# Mutating a nanobody against a RidA family protein

The target is a RidA family protein from unclassified Actinomycetota: MDRRSIRSILAPPPPAAASPGISAGPFVFVSAQLPVDRHGELVGATAAEQAAGALDNLAHQLRSAGLSLDDVVSLEIHLVDQADTAAVDSVLESRFTRPYPAVTLSGVPWVPGAARLQVAAVAQRY

The starting binder is a nanobody, numbered sequentially like the target: DVQLVESGGGLVQPGGSLRLSCAASESVFKYTMVAWYRQGPGEQRELVAVILSSGSTNYADSVKGRFTISRDNAKNMVYLLMSNLRPEDTAVYYCNRDDLRPWGQGTQVTVSS

Computed backbone of the complex, before any changes:
């Protein structure tokens, strides 16, 4: 199996035991992206701002693999506060084009760094 | 779909300045990442500058200190201020959000003595 790590210098460095993403065959698996800048500081106060920041990091990782948000086929969102769902959905609508990726949104007790959410994705090369 | 239109290119002497504009057909810049790219003759399109959804900016090493990207959400505009232009900055410049397709037609910048 031909697996390759991906990483953008525009995104924060990964935890010790994780790749920012893994390219395997036609697929690129991107680890959960937090709404932080490249220094690890939280960006944005609202769920909408944080969703945009996490998607910025997702886009950075995808660019390092020659891909974009257009290539995402599956998006997984971990959200701390259910009340933020509508705000997050609005940001997704503004950042993705049709056809939209398959989306799973799940409630979680916490996200690292006191973030309101994180996003993980699978993208496909064509 | 939202269209982005580049403008402000032209012919300029080395050391000169230009301000490129990127206009959107809808109010789309607030929560998005917007970037300027350029493509010289026979070259691949390359990233020049990016402004993140947070407002933070990043630049290619070749343009740091000379180019400034900015965003005006009220006007639906993103700008690239180019200073101290060099012949190697000659290219078609494109703006794009989130690297999404399709790309605009771009605006030509020619730096020539």
């Amino acid at each position: 199996m031909d697996r390759r790590s991906i990483r953008s210098i525009l995104a924060p460095p990964p935890p010790a035991a994780a790749s920012p993403g893994i390219s395997a065959g036609p697929f690129v698996f991107v680890s959960a992206q937090l709404p932080v800048d490249r220094h690890g500081e939280l960006v944005g106060a609202t769920a909408a701002e944080q969703a945009a920041g996490a998607l910025d990091n997702l886009a950075h990782q995808l660019r390092s693999a020659g891909l974009s948000l257009d290539d995402v086929v599956s998006l997984e969102i971990h959200l701390v506060d259910q009340a933020d769902t509508a705000a997050v959905d609005s940001v997704l609508e503004s950042r993705f084009t049709r056809p939209y990726p398959a989306v799973t949104l799940s409630g979680v007790p916490w996200v690292p760094g006191a973030a309101r959410l994180q996003v993980a994705a699978v993208a496909q090369r064509y | 779909d939202v269209q982005l239109v580049e403008s402000g290119g032209g012919l300029v002497q080395p050391g000169g300045s230009l301000r490129l504009s990127c206009a959107a057909s809808e109010s789309v810049f607030k929560y998005t990442m917007v970037a300027w790219y350029r493509q010289g003759p026979g070259e691949q399109r390359e990233l020049v500058a990016v402004i993140l959804s947070s407002g933070s900016t990043n630049y290619a090493d070749s343009v740091k200190g000379r180019f400034t990207i900015s965003r005006d959400n009220a006007k639906n505009m993103v700008y690239l201020l180019m200073s101290n232009l060099r012949p190697e900055d000659t290219a078609v410049y494109y703006c794009n959000r989130d690297d999404l397709r399709p790309w605009g037609q771009g605006t030509q910048v020619t730096v020539s003595s």

All structures and effects described here come from computation, and none has been confirmed by experiment.

## 1. R97->L

R97->L, in the binder's CDR3, is predicted to weaken binding greatly relative to the starting design, which serves as the reference. The arginine donates a hydrogen bond to the backbone of target S94. Leucine has no polar group to offer, and the variant cannot be placed reliably on the target.

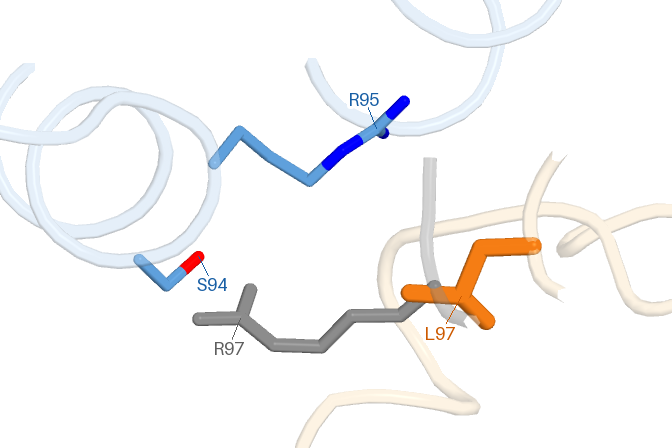
R97->L near target S94 and R95, with the old side chain gray, the new one orange and target residues blue. Each close-up shows one of several predicted models, with close polar atoms joined by dashes; the discussion ignores those that don't recur across predictions.

## 2. L52->N/L100->Y

The calculation strongly favors L52->N/L100->Y. In CDR2, leucine only grazes target D56 and H60, whereas asparagine hydrogen-bonds to H60. In CDR3, tyrosine keeps leucine's contacts with target L69 and D70, reaches R95 and T97, and hydrogen-bonds to the R95 backbone.

Both mutations add polar contacts, which plausibly outweigh the loss of binder R101's backbone hydrogen bond to target D70, but their contributions cannot be separated. This variant becomes the reference.

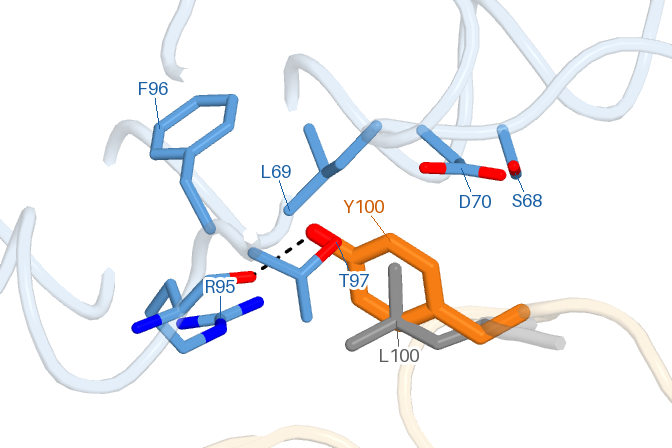
L100->Y with target L69, D70, R95 and T97.

## 3. D99->I/Y100->L

D99->I/Y100->L is expected to hurt considerably. Isoleucine rests against target D70 and cannot replace the aspartate's salt bridge to R63, while leucine gives up the tyrosine's contacts and meets S68 instead. Binder D98 gains a backbone hydrogen bond with target L69, but T32 and D98 no longer pack against target R95, and R101 loses its salt bridge to D70. These shifts suggest that CDR3 sits differently.

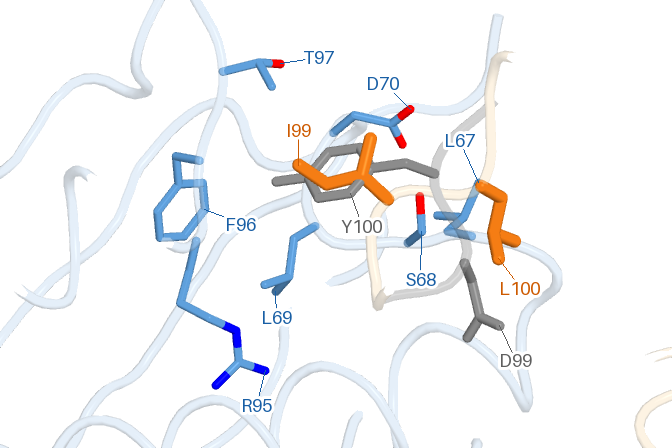
D99->I/Y100->L with target S68, D70, R95 and T97.

## 4. Y31->K/D98->N

A much weaker interaction is predicted for Y31->K/D98->N. In the reference, the CDR1 tyrosine lies against target helix residues A48, E49 and A52, and D98 in CDR3 forms a salt bridge with target R95. The variant removes both the ring and the negative charge, and no dependable binding mode emerges. Either loss could be responsible.

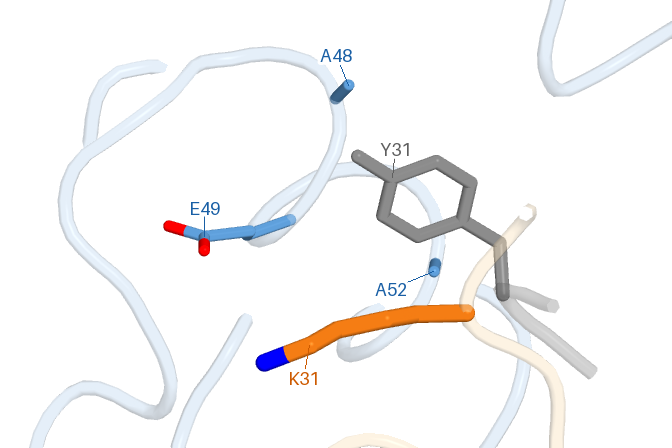
Y31->K beside target A48, E49 and A52.

## 5. D99->T/Y100->T

D99->T/Y100->T is disfavored by the calculation. Binder T99 trades the salt bridge with target R63 for contacts with L69 and R95, including a hydrogen bond to the R95 backbone, while T100 merely brushes D70. Binder M33 gains contact with target D56, and D98 stops packing against R95. The new contacts apparently do not repay the lost charge pair and the tyrosine's reach.

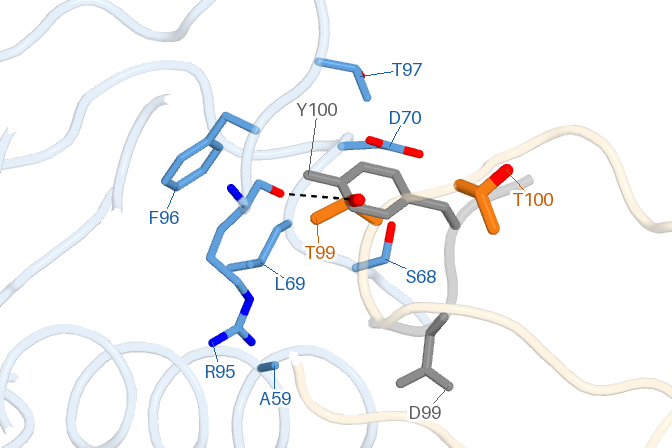
D99->T/Y100->T with target L69, D70 and R95.

## 6. Y31->G/S53->M

Y31->G/S53->M is predicted to weaken binding sharply. Glycine removes the ring that covers the target helix. In CDR2, S53 sits against target A52 and hydrogen-bonds to D56 through both backbone and side chain, and methionine is larger and lacks the hydroxyl. The modelled complex is too uncertain to show which change matters more.

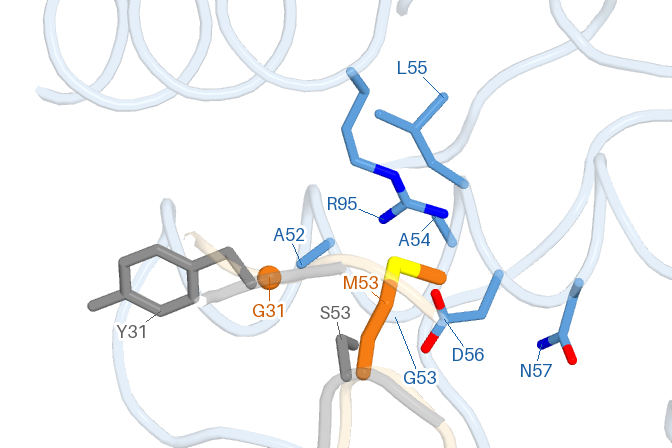
Y31->G/S53->M laid onto the reference pose, near target A52, D56 and R95.

## 7. N58->R/D98->T

The calculation strongly disfavors N58->R/D98->T. The CDR2 asparagine contacts target L10, and arginine puts a longer, charged group there. Threonine removes the charge that pairs binder D98 with target R95. No reliable arrangement is found, so the variant's own contacts cannot be interpreted.

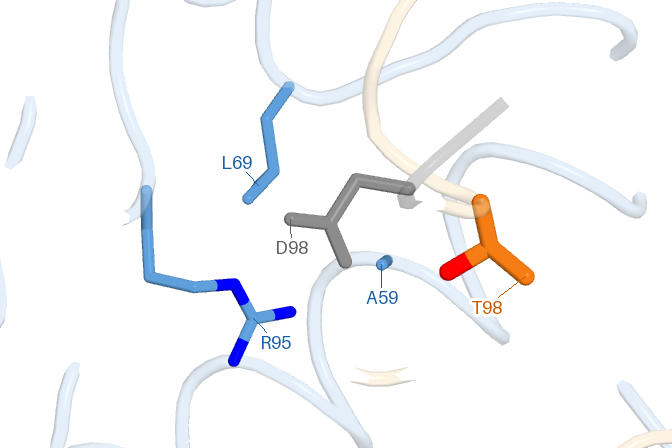
D98->T near target A59, L69 and R95.

## 8. S53->K/S54->H

S53->K/S54->H is expected to hurt badly. These CDR2 serines lie close against the target, S53 at A52 and D56, and S54 at V43. Lysine might seem a good partner for the acidic D56, but the variant's placement becomes uncertain. Two larger side chains probably do not fit here.

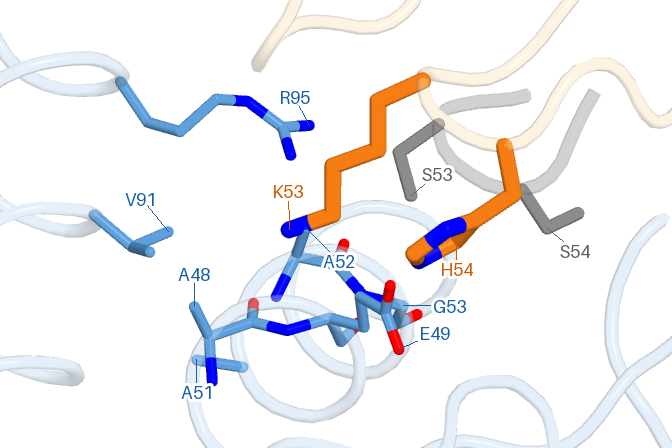
S53->K/S54->H laid onto the reference pose, near target E49, A52 and G53.

## 9. R97->S

With R97->S, predicted binding weakens greatly. Serine makes no persistent target contact, so the hydrogen bond to the S94 backbone disappears. Binder T32 also leaves target R95, and binder S53 leaves A52. Since neither nonpolar leucine nor short, polar serine substitutes for arginine, this position seems to need length as well as a hydrogen-bond donor.

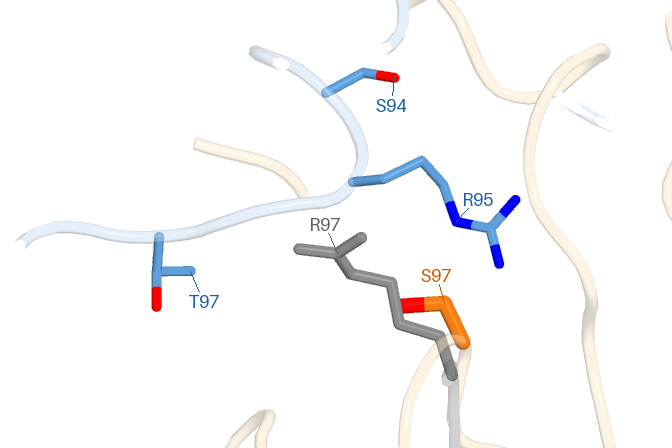
R97->S near target S94, R95 and T97.

## 10. D99->N/Y100->L

D99->N/Y100->L leaves predicted binding essentially unchanged, and the reference is kept. Asparagine stays against target R63 without a salt bridge, and leucine touches D70. Binder M33 gains contact with target D56, while D98's packing against R95 and R101's salt bridge to D70 are lost. The contacts do not explain why these losses cost so little.

Variant 3 differs only in having isoleucine at position 99. That position therefore seems to prefer an aspartate-like polar side chain to a branched hydrophobic one, even without the charge.

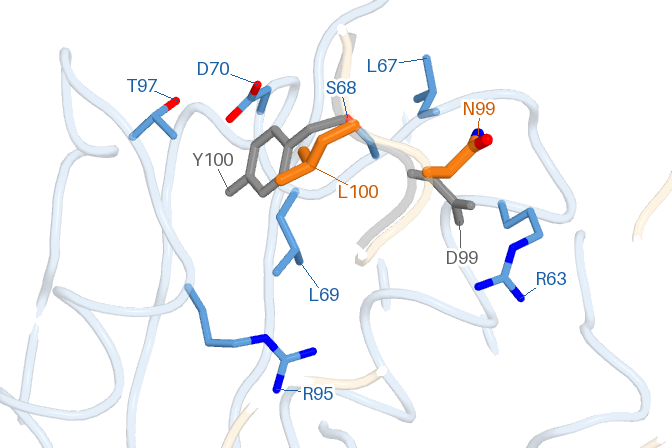
D99->N/Y100->L with target R63, D70 and R95.

## 11. Y31->E

Y31->E is heavily disfavored by the calculation and yields no trustworthy complex. Glutamate lacks the flat surface that tyrosine lays over target A48 and A52, and it would bring a negative charge near E49. This single mutation shows that position 31 is sensitive on its own, consistent with the lysine and glycine variants.

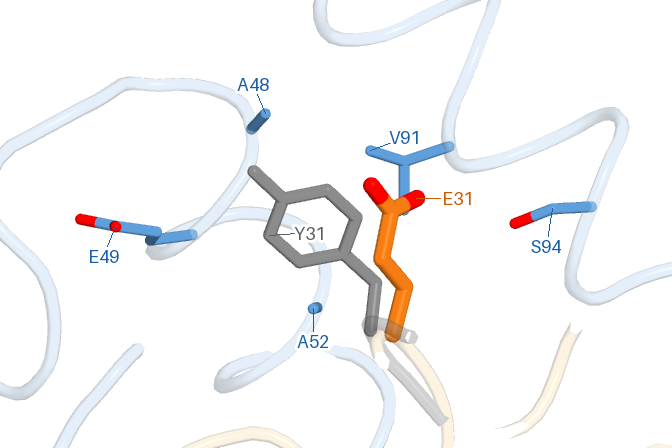
Y31->E laid onto the reference pose, near target A48, E49, A52 and V91.

## 12. S53->W

S53->W is predicted to weaken binding severely. Tryptophan cannot reproduce the serine hydroxyl's bond to target D56, and its bulk probably crowds the helix around A52. The binder no longer has a well-defined position on the target.

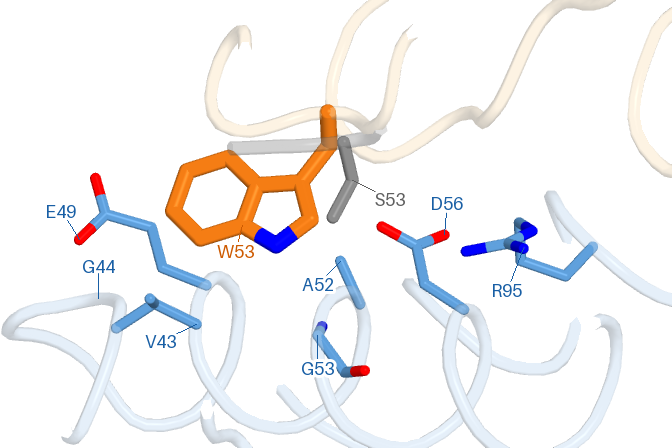
S53->W near target A52, G53 and D56.

## 13. M33->D

M33->D is expected to hurt substantially. The CDR1 methionine rests on target A59 and H60, and with aspartate the docking becomes unreliable. A likely reason is that a short, charged side chain loses this packing and is repelled by nearby target D56.

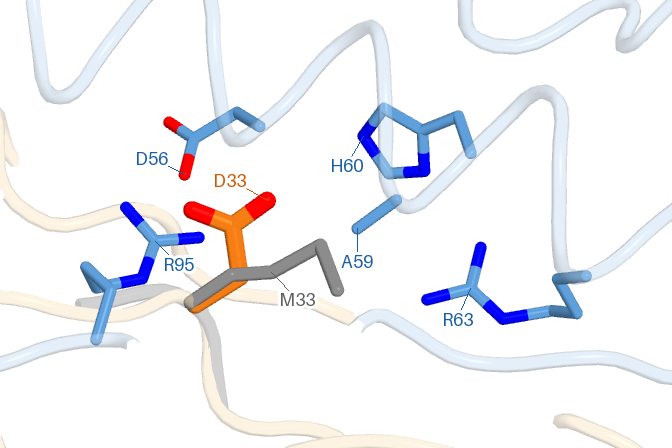
M33->D laid onto the reference pose, near target D56, A59 and H60.

## 14. Y100->R

Y100->R is predicted to strengthen binding. Arginine keeps the hydrogen bond to the backbone of target R95 and the contact with T97, but gives up packing against L69, D70 and R95. Binder R101 also loses its salt bridge to target D70.

The contacts alone do not explain the gain. A long, flexible donor may suit the backbone carbonyl, and a positive charge may suit the acidic patch around target D70. This variant becomes the reference.

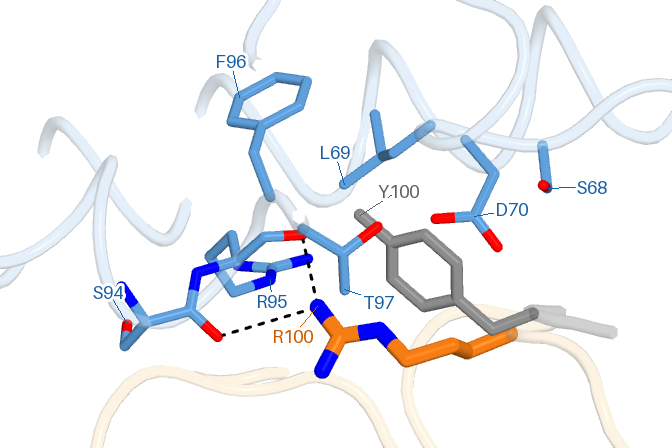
Y100->R with target D70, R95 and T97.

## 15. D98->S

The calculation disfavors D98->S. Aspartate lies close to the like charge of target D56, but it also packs against L69 and R95 and forms a salt bridge with R95. Serine only skims A59 and S68.

Binder M33 shifts from target A59 toward D56, T32 leaves R95, and framework Y37 loses its hydrogen bond to R63, although binder D99 now packs against R63. The aspartate's contacts seem worth more than relief from the repulsion.

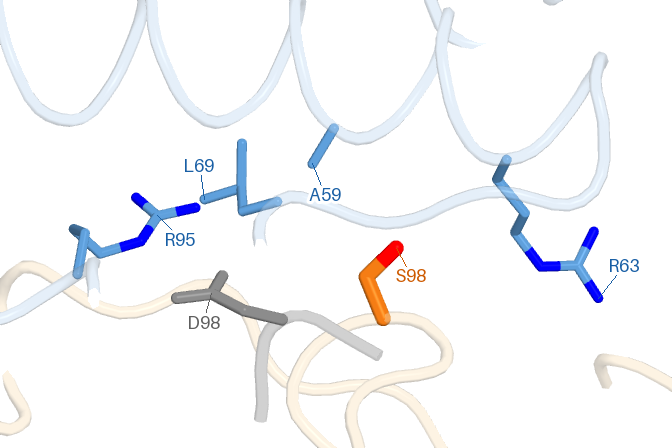
D98->S with target A59, L69 and R95.

## 16. S53->H

For S53->H, the prediction is far weaker binding. Histidine can form hydrogen bonds, yet no convincing complex forms with it in place of the serine at target A52 and D56. Methionine, lysine, tryptophan and histidine differ in chemistry but are all larger than serine, which points to limited space.

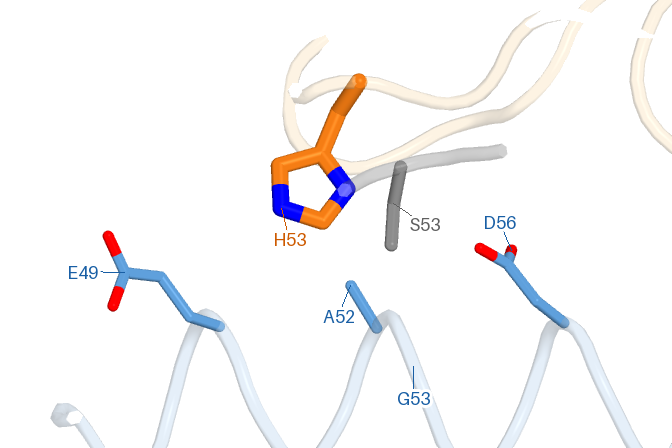
S53->H near target A52, G53 and D56.

## 17. D99->T/R101->K

D99->T/R101->K is expected to hurt markedly. Threonine lies against target D70 and gives up the salt bridge to R63. Binder R101 has a salt bridge to target D71 and a backbone hydrogen bond to D70, whereas lysine, despite the same charge, makes only glancing contact with D70.

Binder M33 gains contact with target D56, but Y37 loses R63 and S53 loses A52. The mutations appear to loosen the wider interface, though their shares are unknown.

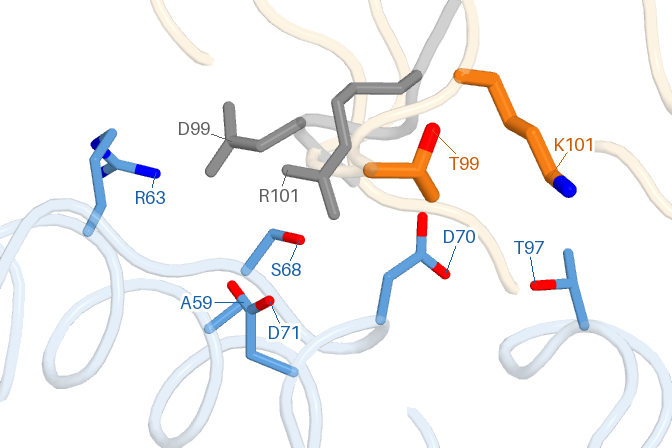
D99->T/R101->K with target R63, D70 and D71.

## 18. T32->S/N52->S

T32->S/N52->S is predicted to weaken binding. Without threonine's methyl group, binder position 32 in CDR1 only grazes target R95 and D56. Serine at binder position 52 loses the hydrogen bond to H60, perhaps because it is too short. Binder N58 gains a hydrogen bond to target R38, but M33 loses A59. Shrinking side chains does not seem to suit this pair of positions.

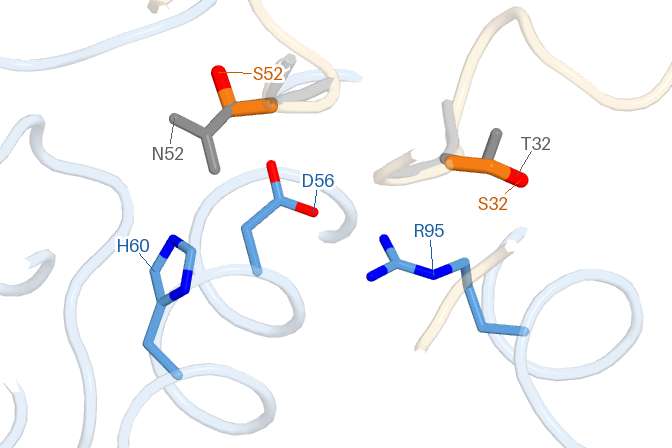
T32->S/N52->S with target D56, H60 and R95.

## 19. D98->T

D98->T is strongly disfavored by the calculation. Like serine, threonine loses the salt bridge to target R95 and has only faint contact with A59 and S68. Binder M33 again moves from target A59 toward D56, and Y37 loses R63, while D99 gains a backbone hydrogen bond to target S68. The lost charge pair is the likely common cost, but the contacts do not explain why threonine fares worse than serine.

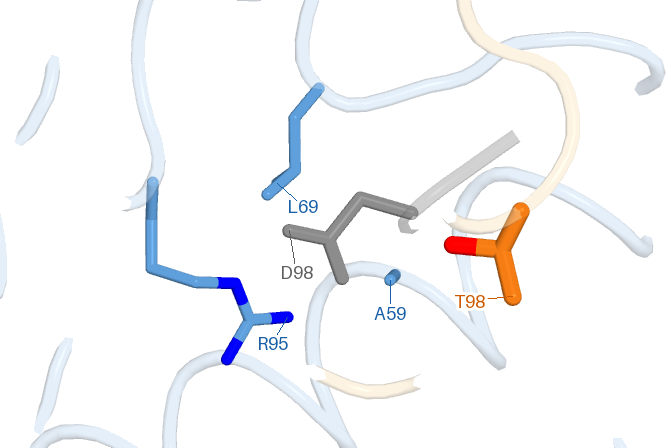
D98->T with target A59, L69 and R95.

## The resulting design

Variant 14 is the best overall. It carries L52->N/L100->R relative to the start, has a confidently modelled interface and is predicted to bind much more strongly.

Its sequence is: DVQLVESGGGLVQPGGSLRLSCAASESVFKYTMVAWYRQGPGEQRELVAVINSSGSTNYADSVKGRFTISRDNAKNMVYLLMSNLRPEDTAVYYCNRDDRRPWGQGTQVTVSS

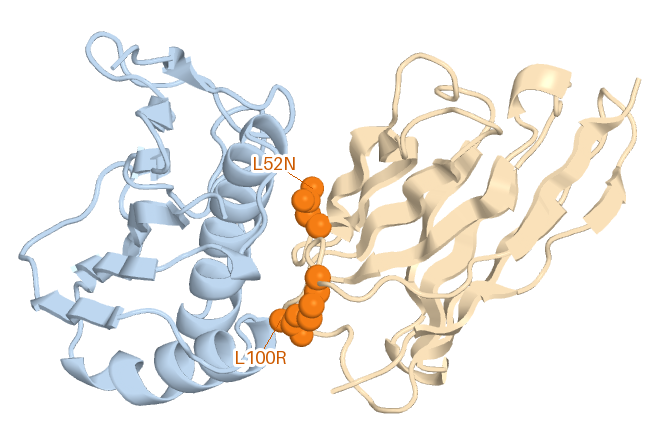
The final complex, with the target pale blue, the binder pale orange and side chains that differ from the start as orange spheres.

## What this target wants from a binder

Along the target helix from A48 to H60, the predictions favor close shape matching: aromatic Y31 over A48, E49 and A52, small S53 bonding to D56, and nonpolar M33 against A59 and H60. Binder T32 against target R95 and N52 bonding to H60 are also favored, although neither is tested alone.

In CDR3, the predictions favor specific polar pairings. Long donors, R97 and R100, reach the backbone of target S94 and R95. Acidic D98 pairs with target R95, and R101 with D71. Binder D99 joins framework Y37 at target R63, and asparagine appears tolerable at position 99.

The calculation disfavors bulk at binder position 53, loss of the ring at 31, an acid at 33, shorter side chains at 97, loss of the acid at 98 and, in the combinations tried, branched side chains at 99.